Student: The target is a DUF1934 domain-containing protein from Thomasclavelia: MMEPIKVKYRSVFKYDSHQETIKFDTNGYLKNTSNGKTISFKGDKEIKIEIMLDKVILHNGKSVLHLVLNDEIVNEYETDYGVVLLKTKLISYQYENPLKLRYELYDGNNLISSVYLMVSYLQLEN

The starting nanobody is: QVQLVESGGGVVQPGRSLRLSCAASGFRYYILLMGWYRQAPGKQRELVARIGEPPDATNYADSVKGRFTISRDNSKNTMYLQMNSLKPEDTAVYYCAALEVRSYGTFYAYWGQGTQVTVSS

This is the structural model for those sequences.
Amino acid sequence: MMEPIKVKYRSVFKYDSHQETIKFDTNGYLKNTSNGKTISFKGDKEIKIEIMLDKVILHNGKSVLHLVLNDEIVNEYETDYGVVLLKTKLISYQYENPLKLRYELYDGNNLISSVYLMVSYLQLEN
Amino acid sequence: QVQLVESGGGVVQPGRSLRLSCAASGFRYYILLMGWYRQAPGKQRELVARIGEPPDATNYADSVKGRFTISRDNSKNTMYLQMNSLKPEDTAVYYCAALEVRSYGTFYAYWGQGTQVTVSS
């Protein structure tokens, strides 16, 4: 059963010498599952976030990023120029609303960025 | 402001060598991959060689393995393609390309203008 929600999305991407903040508010859907919940909404592409106790799966269009507590995950990303391998380290994770997570993205052992993501949601009146 | 500039193309006889260079500038994010692509008349653009973080992340098209070597200097600002034992079927416009990672799931590709390589007797 998908429930309509209002989503507040905030992320901060830290690179070597600068950072970028992405924030927007939008409408989306919440689906409760046996193992957690799924939030879906549209940014530039369709975004789906699968939220579980110790794991988050971030979908951005066809791209899938796995974030697992206490683990390092090598992710295959499909790009227009082929499949690439990116490693993630989930540093901190709050799965209750608001969802808050901090992860690091690597190319092998080279840090690409440090990312903070916060997603909060409210059930829509209508 | 992102620029990829190829050089080193030309006309050579079969069996000879050429070295292509690609000078990269203006990037603000992590460059995940750089590579050489080529396009012969009437054909689709194809991957020739691709290089990621050194030293071991190279990939070559089967048609050039053992003949071509891709390399990247320590600064990551210049990429090279050493082309040995050139054949007429290597004739194409060669393009430098770079793949930039800006955020999770967001990649940008940049292309140079291309440099012509012609192998003919």

All structures and outcomes here come from prediction rather than measurement.

With each chain numbered sequentially, binder Ser103 and Ala109 in CDR3 rest against target Phe13 and Tyr81, respectively. Could S103P+A109D boost binding?

Tutor: Yes, it is predicted to, and this becomes the working design. Both new residues keep those contacts, although Asp109 sits near the like-charged target Asp80. Binder Arg28 gains a salt bridge to target Glu20, and binder Tyr104 a hydrogen bond to target Tyr9. Proline may stiffen the loop usefully, but neither change is tested alone.

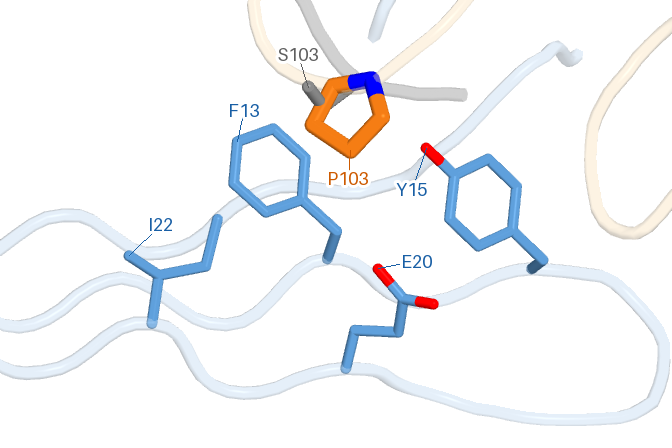
S103P beside target Phe13 and Tyr15, with the old side chain gray, the new one orange and target residues blue. Throughout, dashed lines are the polar contacts of just the one model drawn; only those that persist from model to model count as bonds in the text.

Student: In CDR1, Tyr30 hydrogen-bonds to target Asp107 and touches Ile112, while binder Leu32 meets target Val84 and Asp107. What consequence does Y30S+L32N have?

Tutor: Predicted binding becomes much weaker. The nanobody docks differently, with Ser30 bonding to target His18 and Glu20, and Asn32 to target Tyr15. Small polar groups probably cannot replace the lost hydrophobic packing.

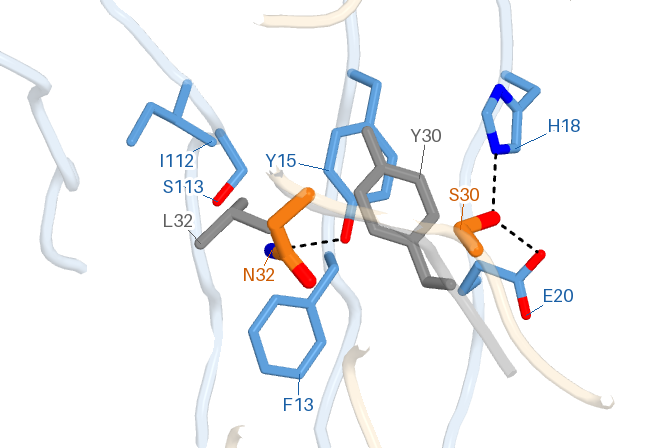
Y30S+L32N near target Tyr15, His18 and Glu20, with the old binder overlaid on the new pose.

Student: CDR1's Arg28 pairs with target Glu20, and CDR3's Leu99 leans on target Tyr81. Is binding lower or higher after R28S+L99I?

Tutor: Lower, by prediction. Ser28 keeps a backbone bond to target His18, and Ile99 still reaches Tyr81, but the salt bridge disappears, as does binder Leu33's contact with Tyr81. Either loss could contribute.

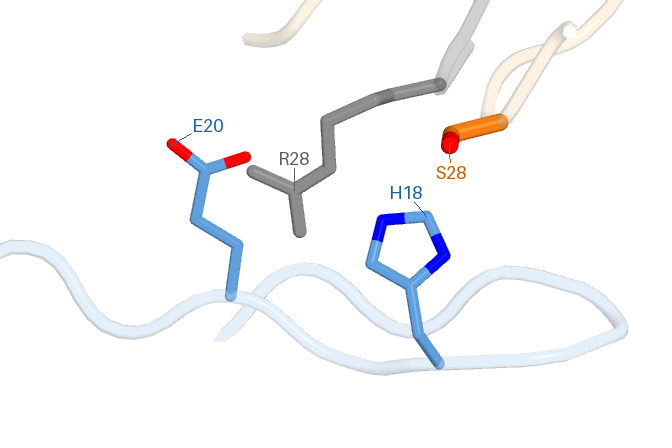
R28S beside target His18 and Glu20.

Student: Binder Tyr104 hydrogen-bonds to target Tyr9 and Ser11 and nestles against Phe13 and Asn60. Could replacing it along with Arg28, in R28G+Y104I, boost binding?

Tutor: No, it is expected to reduce binding. Gly28 cannot pair with target Glu20, and Ile104 keeps Phe13 but loses the hydroxyl's bonds. New backbone bonds to target Tyr103 and Ser113 apparently fail to compensate.

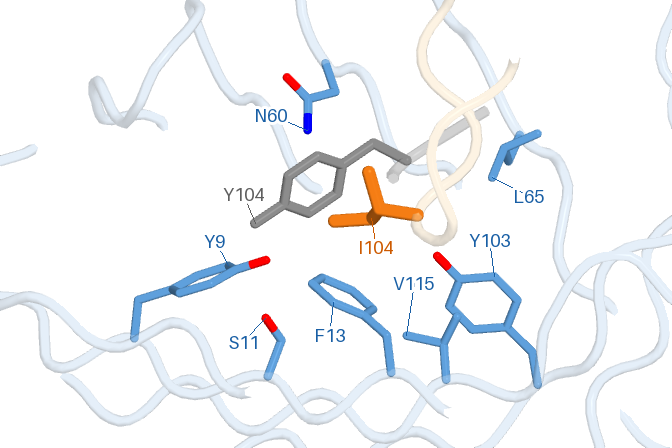
Y104I among target Tyr9, Ser11 and Phe13.

Student: CDR1's Leu33 touches target Tyr81, while CDR2's Pro54 only grazes target Asn110. What does L33V+P54S do to binding?

Tutor: Modelled binding becomes stronger, so both changes join the working design. Val33 still touches Tyr81, and Ser54 has no consistent partner. Binder Leu47 now reaches Tyr81, binder Leu32 meets target Leu86, and binder Arg50 bonds to target Val83's backbone. A smaller valine or a looser CDR2 may let these neighbours settle closer.

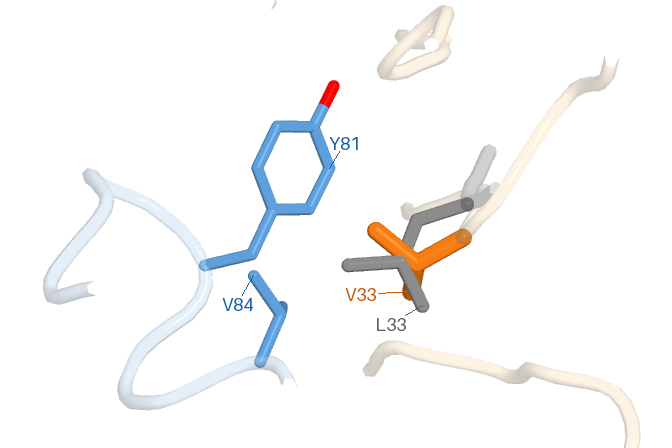
L33V beside target Tyr81 and Val84.

Student: CDR2's Arg50 bonds to the backbone of target Tyr81 and Val83, and binder Tyr104 to target Tyr9. Is binding lower or higher after R50E+Y104F?

Tutor: Much lower in the prediction. Glu50 loses hold of the target, plausibly because a carboxylate cannot donate hydrogen bonds to backbone carbonyls. Phe104 keeps aromatic packing but lacks the hydroxyl that bonds to Tyr9. Their shares of the loss are unclear.

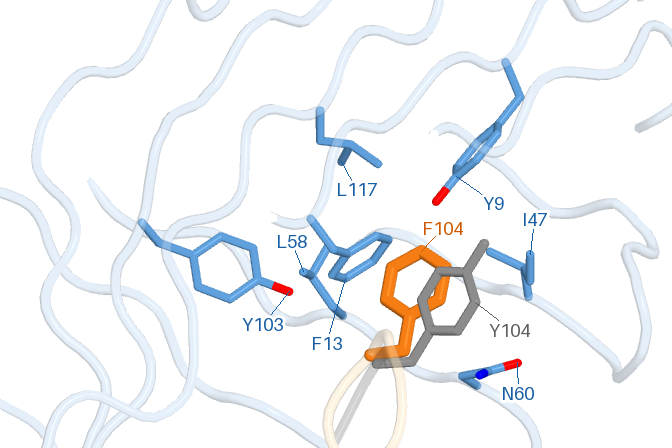
Y104F among target Tyr9, Phe13 and Leu58.

Student: Binder Arg28 pairs with target Glu20, and CDR2's Glu53 bonds to target Asn110. Could R28K+E53N strengthen binding?

Tutor: No, computed binding stays about level, and the working design stands. Lys28 preserves the salt bridge, suggesting that either positive residue serves. Asn53 bonds to target Asp107 and Asn110, while binder Arg50 loses its bond to target Val83.

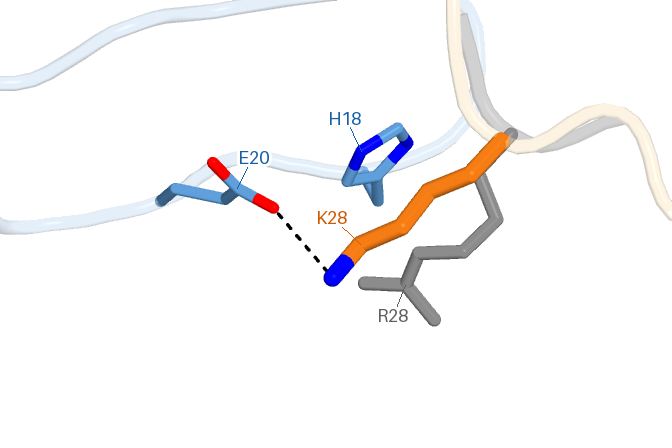
R28K beside target His18 and Glu20.

Student: CDR1's Tyr29 lies against target Tyr15 and bonds to Glu20, and binder Leu99 touches target Thr79 and Tyr81. What follows from Y29V+L99I?

Tutor: Predicted binding becomes far weaker, with no reliable docking arrangement to interpret. Valine may be too short to replace the ring, but L99I also appears in an earlier weaker design and could share the blame.

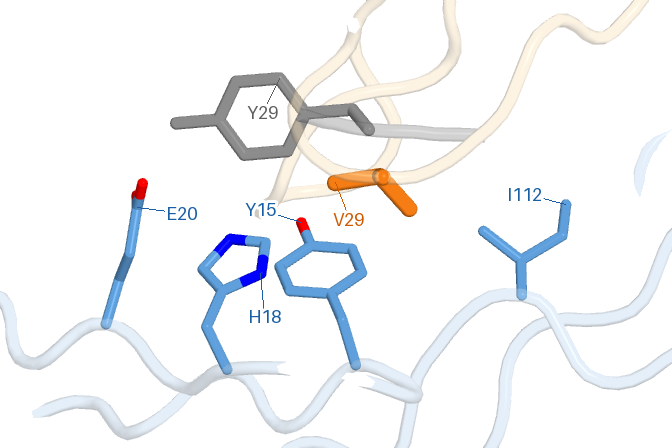
Y29V overlaid on the earlier pose, near target Tyr15 and Glu20.

Student: Binder Val33 and Leu99 both press against target Tyr81. Is binding lower or higher after V33L+L99G?

Tutor: Far lower, as modelled. Leu33 keeps its contact, but Gly99 hardly reaches Tyr81, and binder Leu47 and Arg50 stop packing against it. Since earlier working designs tolerate Leu33, the gap left by glycine is the likelier cause.

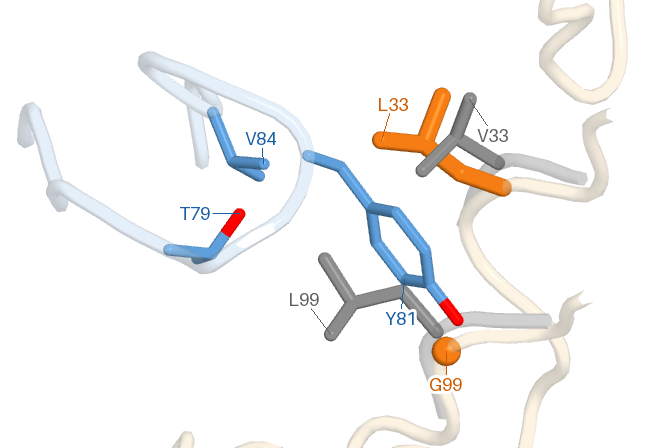
V33L+L99G around target Thr79, Tyr81 and Val84.

Student: In CDR3, Ala98's backbone bonds to target Tyr81, and Pro103 rests on target Phe13. Could A98S+P103R boost binding?

Tutor: No, it is predicted to reduce binding sharply. The nanobody takes another pose, where Ser98 has no lasting contact and Arg103 pairs with target Asp44. That salt bridge seems a poor exchange for the earlier fit.

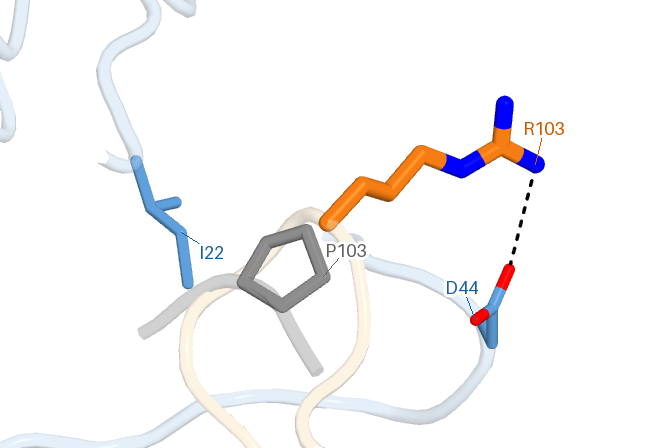
P103R near target Ile22 and Asp44, with the old binder overlaid on the new pose.

Student: Binder Tyr104 sits among target Tyr9, Phe13, Ile22 and Asn60, while binder Phe107 covers target Tyr77, Val84 and Leu86. What consequence does Y104P+F107S have?

Tutor: Computed binding becomes weaker. Pro104 makes only a backbone bond to target Tyr103. Ser107 bonds to target Tyr77 and Ser63 but misses Val84 and Leu86. Losing two rings probably costs more than the new polar contacts return.

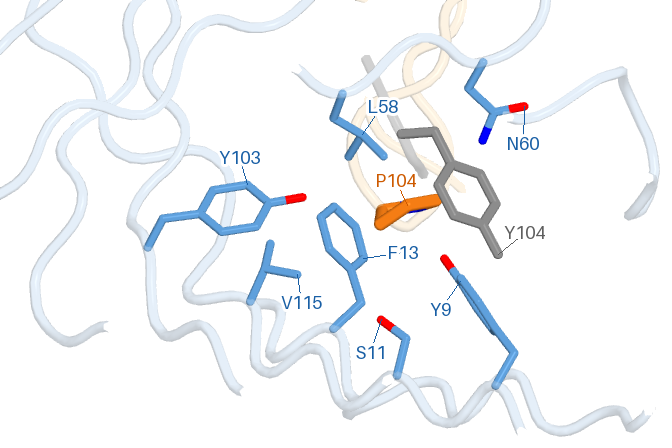
Y104P among target Tyr9, Phe13 and Tyr103.

Student: Binder Tyr30 engages target Asp107 and Ile112, and binder Pro103 meets target Phe13. Is binding lower or higher after Y30N+P103M?

Tutor: Much lower, by prediction, and the pose shifts. Asn30 bonds to target Tyr15 and His18, while Met103 merely brushes target Ile22 and Phe24. Both positions also feature in earlier pose shifts, so either may help set the orientation.

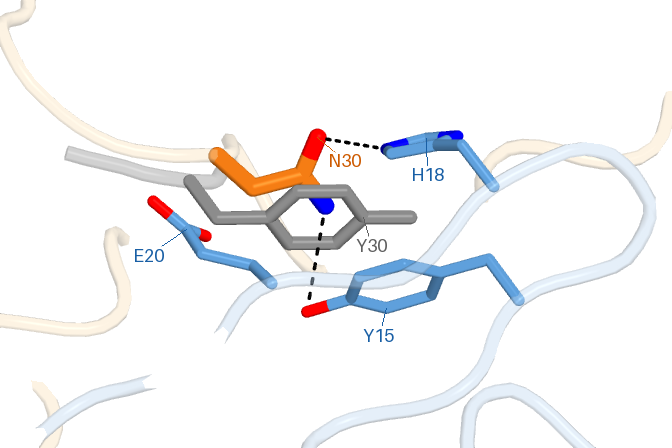
Y30N near target Tyr15, His18 and Glu20, with the old binder overlaid on the new pose.

Student: Binder Leu32 touches target Val84, Leu86 and Asp107, and binder Asp109 lies near the negative target Asp80. Could L32V+D109Y improve binding?

Tutor: No, expected binding falls steeply, and no trustworthy pose emerges. Valine's shorter reach or tyrosine's bulk might outweigh any relief of charge repulsion, but there are no contacts to confirm this.

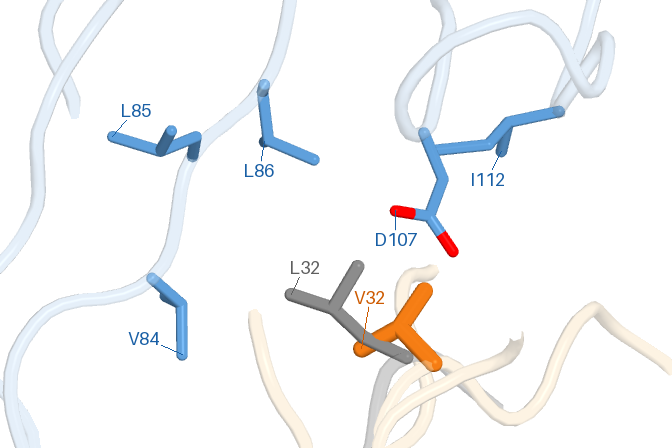
L32V overlaid on the earlier pose, near target Val84, Leu86 and Asp107.

Student: Binder Tyr104 bonds to target Tyr9 and Ser63, while binder Thr106 skims target Asn60 and Ser63. What does Y104F+T106P do?

Tutor: Predicted binding becomes much weaker, and the nanobody's placement is uncertain. The missing hydroxyl may matter, or proline may distort CDR3.

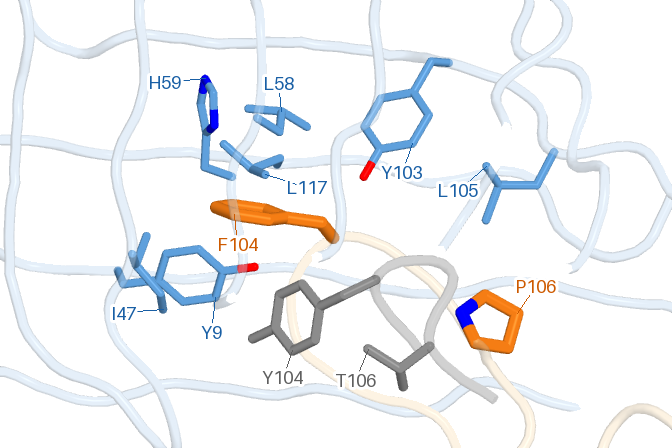
Y104F+T106P with target Tyr9, Leu58 and Tyr103.

Student: Binder Tyr30 and Tyr104 both pack and hydrogen-bond, with target Asp107 and Tyr9 respectively. Is binding lower or higher after Y30R+Y104R?

Tutor: Far lower in the prediction, without a dependable pose. Flexible, charged arginines presumably substitute poorly for flat rings on these partly hydrophobic surfaces.

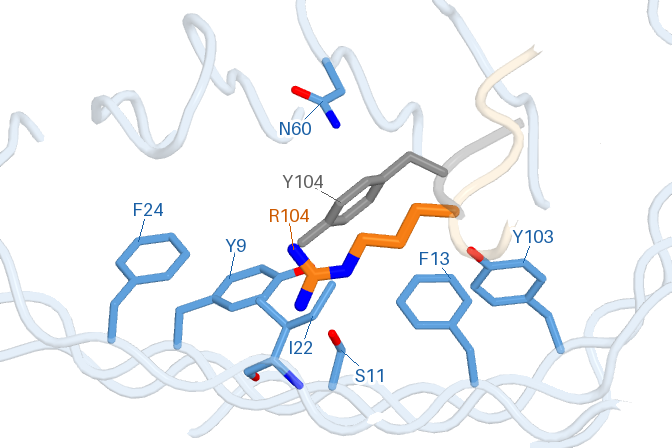
Y104R overlaid on the earlier pose, among target Tyr9, Phe13 and Ile22.

Student: Binder Leu32 lies on target Val84 and Leu86, and binder Arg50 holds the backbone of target Tyr81 and Val83. Could L32Y+R50K boost binding?

Tutor: No, it greatly reduces modelled binding. Tyr32 keeps its packing and adds a bond to target Leu85's backbone. Lys50 bonds only to Tyr81, and binder Leu47 loses that ring. Arginine's broader bonding may matter, though these modest differences don't fully explain the drop.

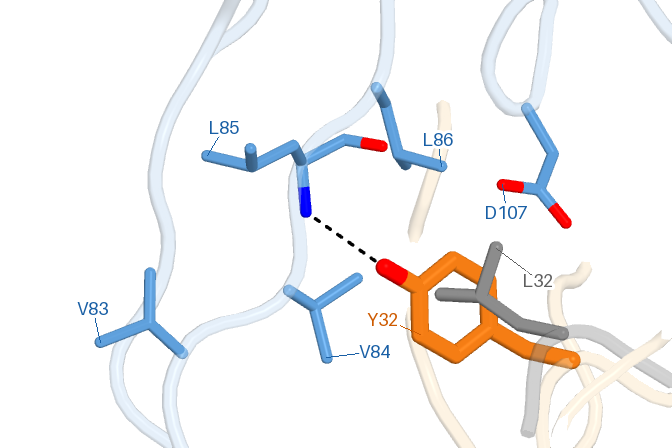
L32Y beside target Val84, Leu85 and Leu86.

Student: In CDR3, Arg102 only grazes target Tyr15, and Thr106 skims target Asn60 and Ser63. What consequence does R102D+T106V have?

Tutor: Predicted binding becomes stronger, and both changes enter the working design. Asp102 just brushes target Leu105, while Val106 rests against target Lys45. Binder Pro103 gains backbone bonds to target Tyr103 and Ser113, and binder Tyr29 trades target Glu20 for Phe13. The benefit may come from CDR3 reseating, though neither change can be credited alone.

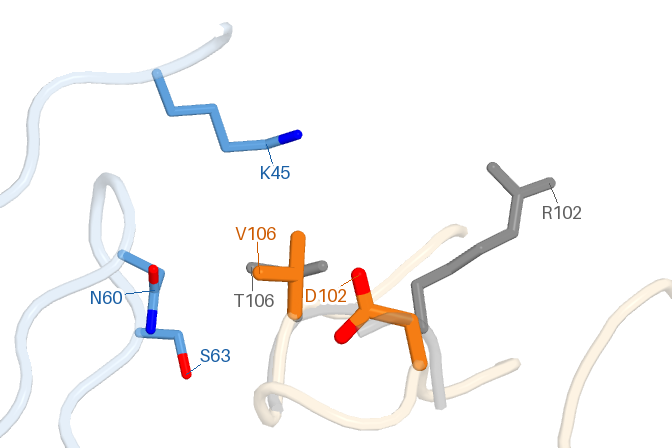
R102D+T106V with target Lys45, Asn60 and Ser63.

Student: Which design is best overall?

Tutor: The one carrying L33V+P54S+R102D+S103P+T106V+A109D. Its interface is confidently modelled, and its predicted binding is far better than the start's: QVQLVESGGGVVQPGRSLRLSCAASGFRYYILVMGWYRQAPGKQRELVARIGESPDATNYADSVKGRFTISRDNSKNTMYLQMNSLKPEDTAVYYCAALEVDPYGVFYDYWGQGTQVTVSS

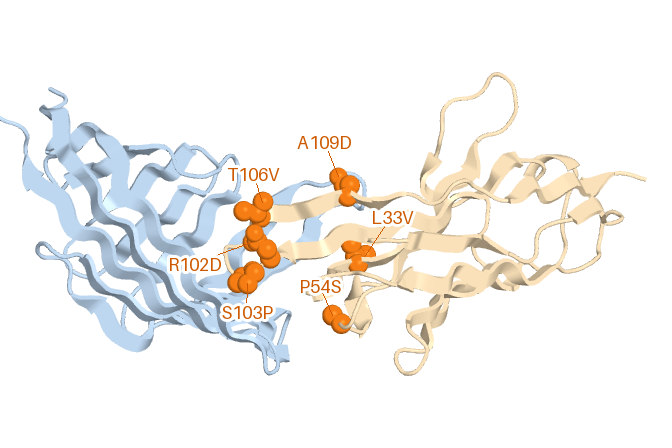
The final complex, with the target pale blue, the binder pale orange and side chains that differ from the start as orange spheres.

Student: What does this target want from a binder?

Tutor: The changes come in pairs, so individual preferences are inferences. The predictions favor a snug cradle for the target's loop residue Tyr81, built from binder Val33, Tyr37, Leu47 and Leu99, with Arg50 bonding to the target backbone. Beside it, they favor hydrophobic Leu32 and Phe107 over target Val84 and Leu86.

Along the target's strands, they favor tyrosines at binder positions 30 and 104, which combine packing with hydrogen bonding, and probably a ring at 29. They also favor proline at 103 against target Phe13, and arginine or lysine at 28 opposite target Glu20.

Lightly engaged binder positions such as 54, 102 and 106 offer room for change, though proline at 106 looks risky. The predictions argue against swapping the key rings for small or charged residues, hollowing out position 99, or giving up arginine at 50.